Engineer: The target is an HK97 gp10 family phage protein: MAKVELKLPTDFEERLSRLADKTDEIIPKVLEAGGEVALAKIKSNLSSVIGRGTKDESRSTGELERSLGLSPAKQKRDGSGWDIKVGFKEPRSDGSSNAKIANIIEYGRHGQTPKPFLKPAKSAIKNTAVEAMKAKFESEVDGV
The starting minibinder is: MTKAEKFLEESKKEYEKNKDKGDSEGFASIEIDEEDGTISISGPNPKGLYKFIFELLIKELKQ

Folding the sequences together gives this model.
Amino acid sequence: MAKVELKLPTDFEERLSRLADKTDEIIPKVLEAGGEVALAKIKSNLSSVIGRGTKDESRSTGELERSLGLSPAKQKRDGSGWDIKVGFKEPRSDGSSNAKIANIIEYGRHGQTPKPFLKPAKSAIKNTAVEAMKAKFESEVDGV
Amino acid sequence: MTKAEKFLEESKKEYEKNKDKGDSEGFASIEIDEEDGTISISGPNPKGLYKFIFELLIKELKQ
């Protein structure tokens, strides 16, 4: 049984200083870990709902599904932090919007029943994405 | 007081203030932008970062 490896406050302070110096390097990696969890779930949900569509829907949704991706992590313009996005490449090959098609699928319209895939993904990943991010952050802090 | 002593005291304050919240949300936010059809993950934010670092310290103390 090992004794607690409590370092004196100075060791913790040194790790904090190194962490502060590496924040711009570490945070993007942390966000990527969370983003990949989100991307995987959204892809799975989208694939599940578009496989049950009409013939028109299957043509439209093939391009939609292929356009889904993870943007690079970047610092917010207002300096309040960092973010990463999972979204659809725009525009479609015909010049129309993937986001608009995604909204029609999510919320429906006259003659088309809603087939939610984004809101269920947000709910489903709330804990798992954050846990992946925390694990990645802890790993990066250990390396500092 | 050193920088780290000040940071540790701030982290302790934030931890005590928020310890009873199930606050994964304090580390990161997940939002939907319906107009863009995107999910955004933001974080770690400053308060979540302080709390999470203090939680790591406590975890090391319990080893």

Analyst: Every structure and outcome here is computed rather than measured.

Engineer: Predict how A4L/S42P affects complex formation. The binder's Ala4, in helix 1, touches target Glu13; its Ser42, in strand 2, hydrogen-bonds to target Lys76.

Analyst: Formation is predicted to be disfavoured. No reliable pose emerges; proline, lacking a backbone NH, may disturb the strand that pairs with the target.

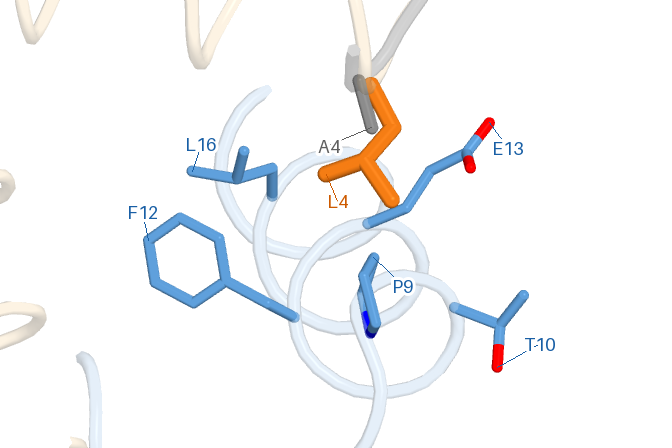
A4L overlaid on the earlier pose, with the old side chain gray, the new orange, and target residues including Glu13 and Leu16 blue. In every panel, a dashed line is a polar contact in that particular model; the text goes by what most predictions agree on, which may be fewer bonds.

Engineer: Is formation favoured or disfavoured by I41E/L57F? Binder Ile41 pairs backbones with target Ile84 and touches Gly34 and Met133; binder Leu57, in helix 3, meets target Phe12.

Analyst: Disfavoured, in the prediction. The binder's placement is uncertain. Burying a charge at 41 is a plausible cause, though neither substitution is isolated.

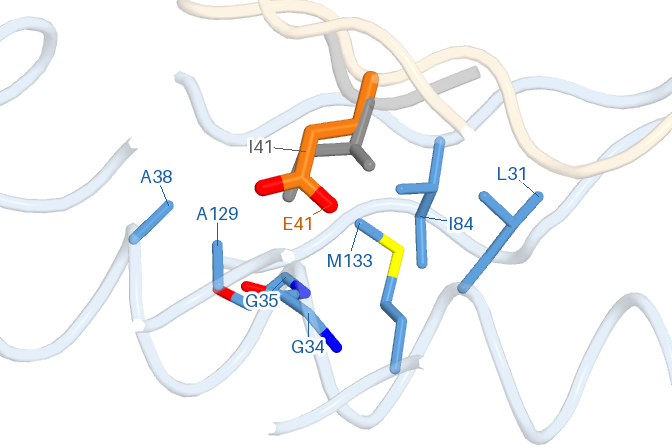
I41E beside target Gly34, Ile84 and Met133.

Engineer: Does T38Y/I39Q make association less stable? In strand 2, binder Thr38 touches target Val86 and Gly87, and binder Ile39 touches target Ile42, Leu118 and Lys122.

Analyst: Yes, predicted stability falls. There is no dependable pose, but polar glutamine probably suits that largely hydrophobic patch poorly.

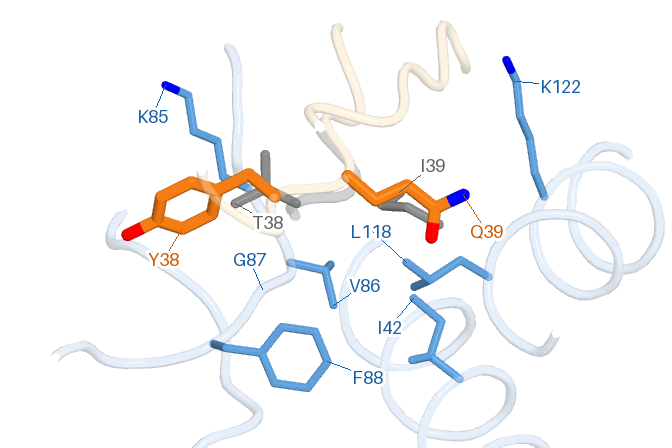
T38Y/I39Q near target Ile42, Val86 and Leu118.

Engineer: I39E/G43V: keep or toss? Besides that same isoleucine, it replaces binder Gly43, whose loop backbone hydrogen-bonds to target Trp82.

Analyst: Toss; predicted binding worsens. No clear pose results, and a carboxylate may be costly where isoleucine fits.

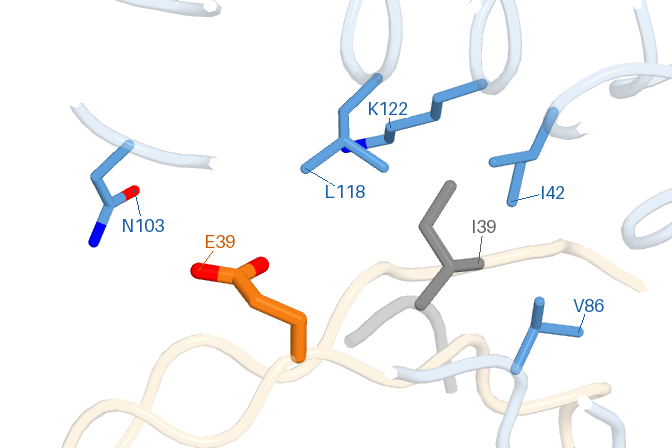
I39E overlaid on the earlier pose, near target Ile42, Val86 and Leu118.

Engineer: Predict the effect of G37M/G43P. Binder Gly37, in strand 2, only grazes the target around Phe88 and Ala99; binder Gly43 has that Trp82 bond.

Analyst: Formation is predicted to be favoured, making this the current lead. Met37 reaches target Phe88, Ala99, Ala102, Asn103, Glu106, Tyr107 and Leu118, while Pro43 rests against target Leu31 and Trp82. Either may help by filling vacant space with nonpolar atoms.

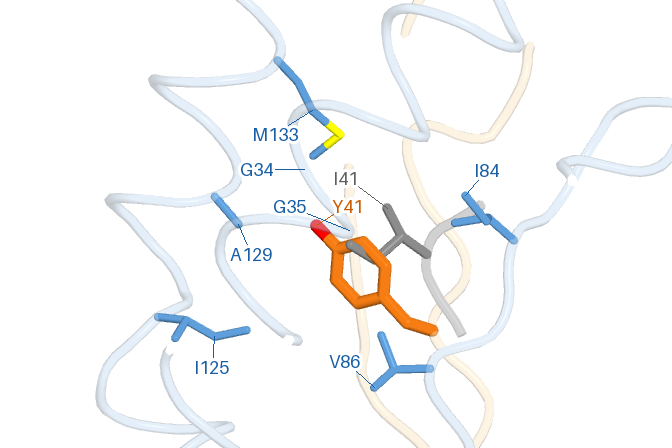
I41Y beside target Gly34, Ile84 and Met133.

Engineer: Before building on that lead, take the variant that precedes it, F27V/I41Y: favoured or disfavoured against the starting design? Binder Phe27, in helix 2, lies against target Val130, Met133, Lys134 and Phe137, sharing Met133 with binder Ile41.

Analyst: Strongly disfavoured, by prediction. No pose is trustworthy. Valine may leave a hollow while tyrosine crowds the site by target Gly34. Only G37M/G43P carries forward.

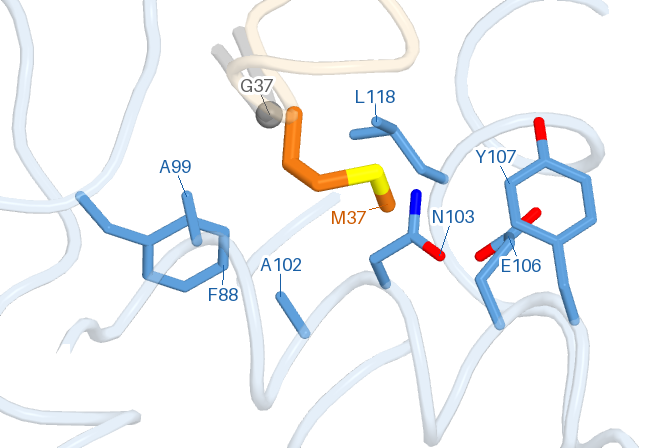
G37M among target Phe88, Ala99, Asn103 and Leu118.

Engineer: Does A4N/S42M destabilize association? In the current lead, binder Ala4 touches target Glu13 and Leu16, and binder Ser42 touches target Asp83.

Analyst: No, predicted stability is about the same, so the current lead stays. Asn4 hydrogen-bonds to target Ser17, and Met42 still meets Asp83. Both positions seem to allow some variation.

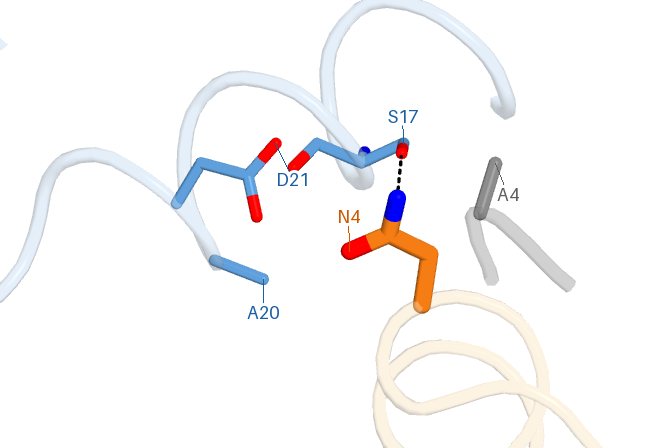
A4N near target Ser17, Ala20 and Asp21, with the old binder overlaid on the new pose.

Engineer: I32L/S40W: keep or toss? Binder Ile32, in strand 1, contacts target Leu118, Lys119 and Lys122; binder Ser40, in strand 2, brushes target Ile84 and Lys85.

Analyst: Either; predicted binding hardly moves, and the current lead stands. Trp40 lies on target Asp83 and Lys85, while Leu32 loses Lys122. Gains and losses may cancel.

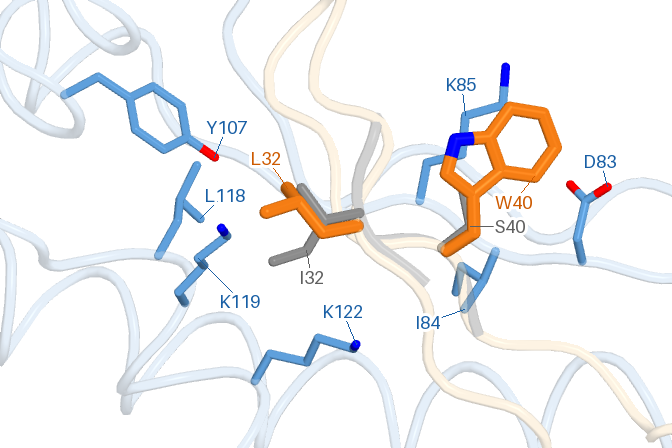
I32L/S40W near target Asp83, Lys85, Leu118 and Lys122.

Engineer: Predict the outcome of G26I/I32V. Binder Gly26, in helix 2, has no consistent target contact; binder Ile32 sits as before.

Analyst: Formation is predicted to be strongly favoured, and this becomes the current lead. Ile26 makes no lasting contact either, and Val32 keeps target Leu118 and Lys122. Binder Phe27, Ile30 and Ile39 gain target Val130, Lys126 and Ala121, respectively. The binder may seat better, but the contacts don't explain so large a gain.

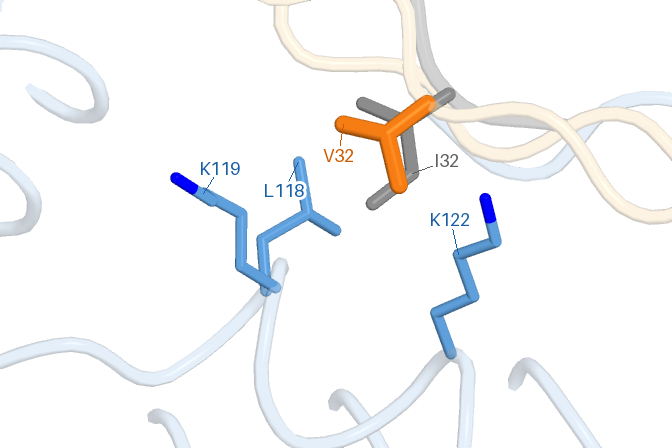
I32V beside target Leu118, Lys119 and Lys122.

Engineer: Is formation favoured or disfavoured by L57E/L61K? Both binder leucines, in helix 3, touch target Phe12, and Leu57 also meets target Leu16.

Analyst: Strongly disfavoured, as modelled. Glu57 keeps Phe12 and forms a salt bridge with target Arg15, but Lys61 disengages. An ion pair apparently cannot replace the hydrophobic cover.

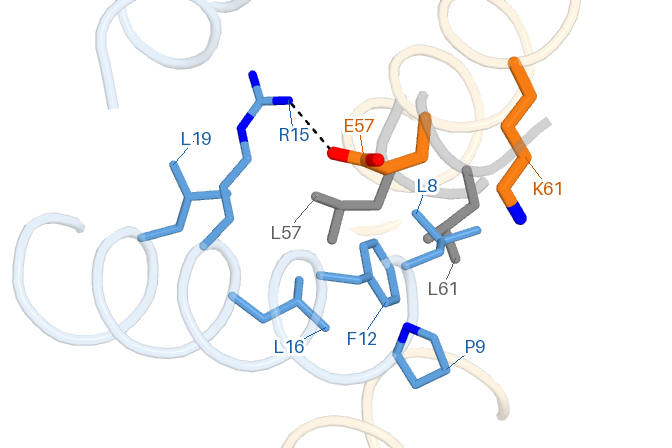
L57E/L61K near target Phe12, Arg15 and Leu16.

Engineer: Does E5K/A28P make association less stable? Binder Glu5, in helix 1, sits near the like-charged target Glu13; binder Ala28, in a loop, skims target Lys126, Val130 and Met133.

Analyst: Yes, predicted stability drops sharply. Lys5 removes the repulsion but finds no partner. Pro28 touches Val130, while binder Phe27 loses target Phe137, so proline may distort the loop beside that anchor.

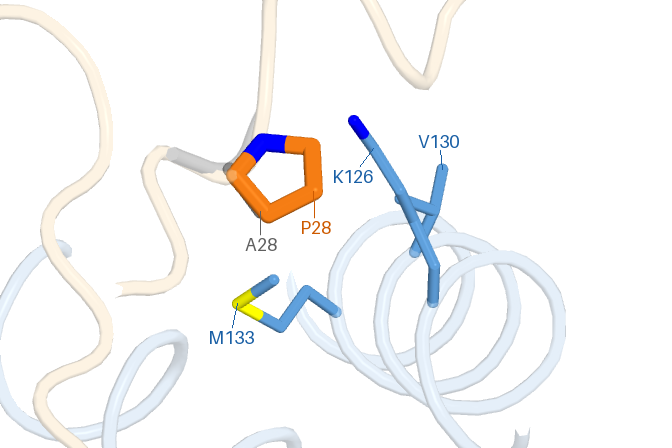
A28P near target Lys126, Val130 and Met133.

Engineer: G48A/F52Y: keep or toss? In binder helix 3, Gly48 has no regular target partner, and Phe52 lies against target Lys134 and Phe137.

Analyst: Keep; predicted binding improves, and this is now the current lead. Tyr52 retains those partners, Ala48 gains none, and binder Pro46 picks up target Gly81. Contacts explain little here; alanine may steady the helix.

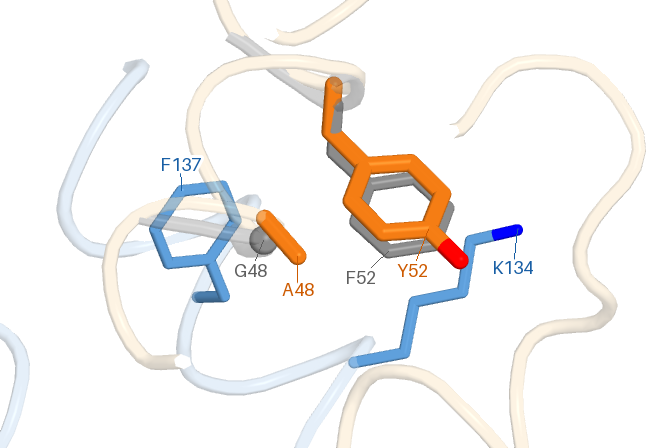
G48A/F52Y with target Lys134 and Phe137.

Engineer: Predict what A28T/I41K does. Binder Ala28 now makes a backbone hydrogen bond to target Lys126; binder Ile41 touches target Gly34 and Met133.

Analyst: Formation is predicted to be strongly disfavoured. Lys41 keeps the strand pairing and Gly34 but loses Met133, which Thr28 now touches. Charge in this nonpolar site is again a likely cost.

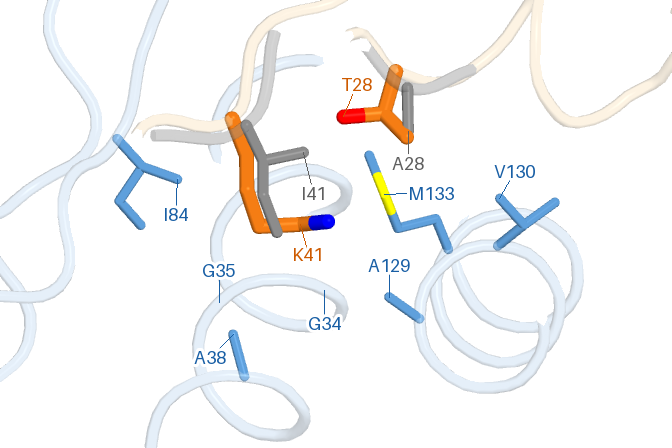
A28T/I41K near target Gly34, Ile84 and Met133.

Engineer: Is formation favoured or disfavoured by E31W/E34W? Binder Glu31, in strand 1, has no persistent contact. Binder Glu34, in a loop, hydrogen-bonds to target Asn103 and Tyr107 and forms a salt bridge with Lys119.

Analyst: Neither; predicted formation is about unchanged, and the current lead remains. Trp31 scarcely reaches the target. Trp34 keeps the backbone bond to Asn103 and covers target Glu106, Tyr107, Leu118 and Lys119, perhaps offsetting the lost polar bonds.

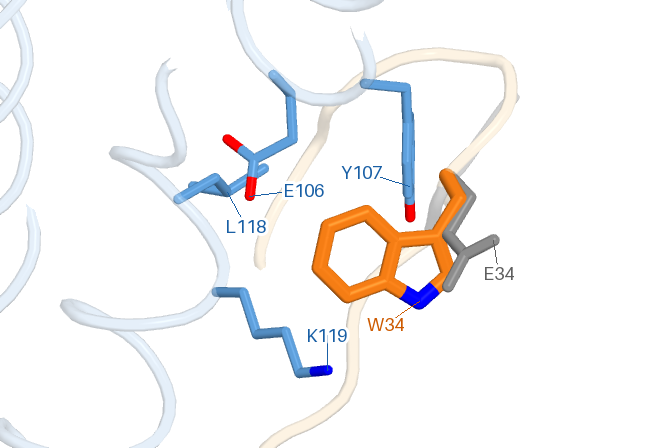
E34W beside target Glu106, Tyr107, Leu118 and Lys119.

Engineer: Does E34I/I53T destabilize association? It replaces that same glutamate and binder Ile53, which meets target Phe137 from helix 3.

Analyst: Yes, association is predicted to weaken. Ile34 keeps the Asn103 bond and touches Tyr107, but loses glutamate's side-chain bonds without tryptophan's breadth. Thr53 only grazes Phe137. Either loss could matter.

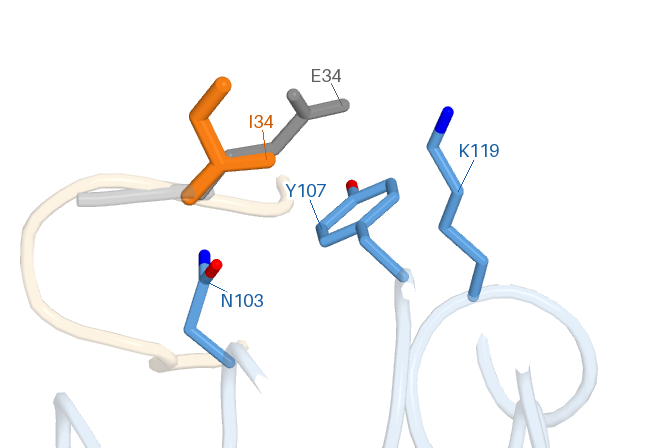
E34I near target Asn103, Tyr107 and Lys119.

Engineer: F7A/Y52F: keep or toss? Binder Phe7, in helix 1, covers target Leu19 and Ala20; binder Tyr52 meets target Lys134 and Phe137.

Analyst: Toss; predicted binding is far worse. Ala7 touches target Leu16 and Ser17 instead, and Phe52 loses Lys134. Removing the ring at 7 may shift helix 1, though the reversal at 52 could contribute.

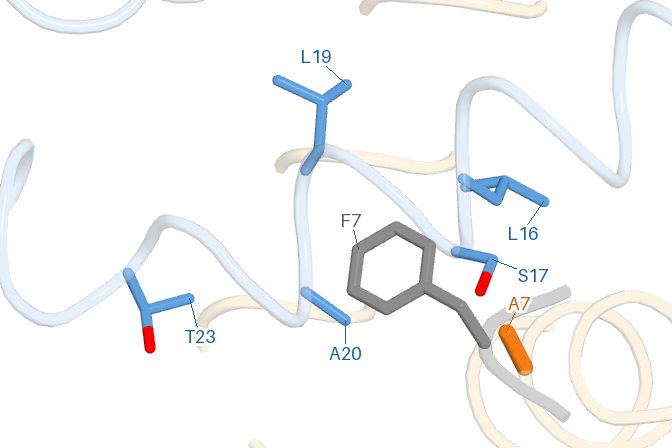
F7A near target Leu16, Ser17, Leu19 and Ala20.

Engineer: Predict the outcome of F27E/A28W. Binder Phe27 contacts target Val30, Val130, Met133, Lys134 and Phe137; binder Ala28 bonds to target Lys126.

Analyst: Formation is predicted to be strongly disfavoured. Glu27 holds none of those contacts. Trp28 reaches target Val30, Leu31, Val130 and Met133, but apparently cannot make up for the missing anchor.

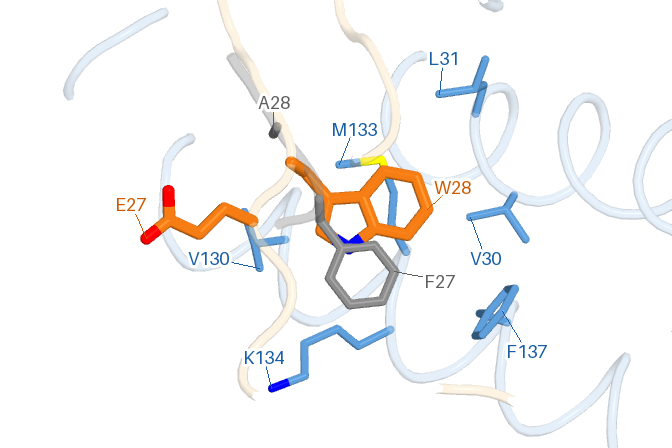
F27E/A28W among target Val30, Val130, Met133 and Phe137.

Engineer: Is formation favoured or disfavoured by K3E/L57F? Binder Lys3, in helix 1, touches target Ser17 and Ala20 and forms a salt bridge with Asp21; binder Leu57 contacts target Phe12, Leu16 and Leu19.

Analyst: Disfavoured, in the prediction. Glu3 disengages, plausibly repelled by Asp21. Phe57 touches target Leu8 and Phe12 but loses Leu16 and Leu19, suggesting that shape matters alongside hydrophobicity.

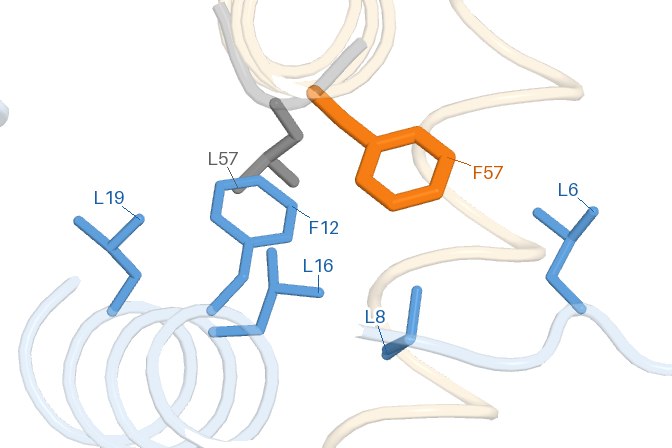
L57F near target Leu8, Phe12, Leu16 and Leu19.

Engineer: Which design is best overall?

Analyst: The one carrying G26I/I32V/G37M/G43P/G48A/F52Y, predicted to bind far better than the start: MTKAEKFLEESKKEYEKNKDKGDSEIFASIEVDEEDMTISISPPNPKALYKYIFELLIKELKQ

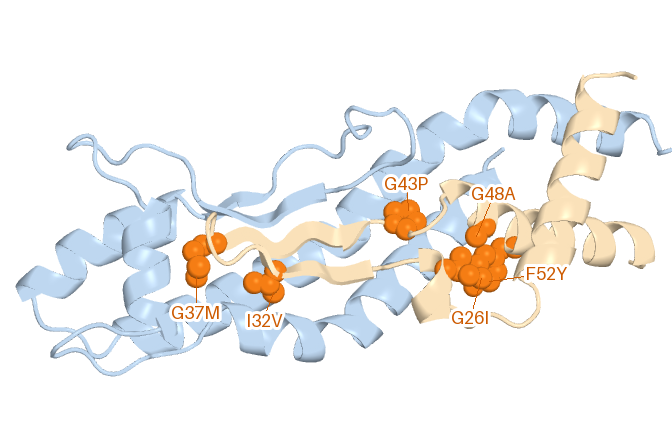
The final complex, with the target pale blue, the binder pale orange and side chains that differ from the start as orange spheres.

Engineer: What does this target want from a binder?

Analyst: The predictions favour a binder strand paired with target Ile84 and Val86, bearing aliphatic side chains at 39 and 41. Around it, they favour aromatic binder residues at 7, 27 and 52, aliphatic ones at 53, 57 and 61, and Lys3 facing target Asp21. Binder position 34 accepts glutamate or tryptophan.

The predicted gains come in pairs, so credit is shared: binder Met37 with Pro43, Ile26 with Val32, and Ala48 with Tyr52. With the same caution, the predictions argue against charged or polar replacements at the aliphatic anchors, losing the rings at 7 or 27, aromatics at 41 or 57, larger residues at 28, and proline at 42.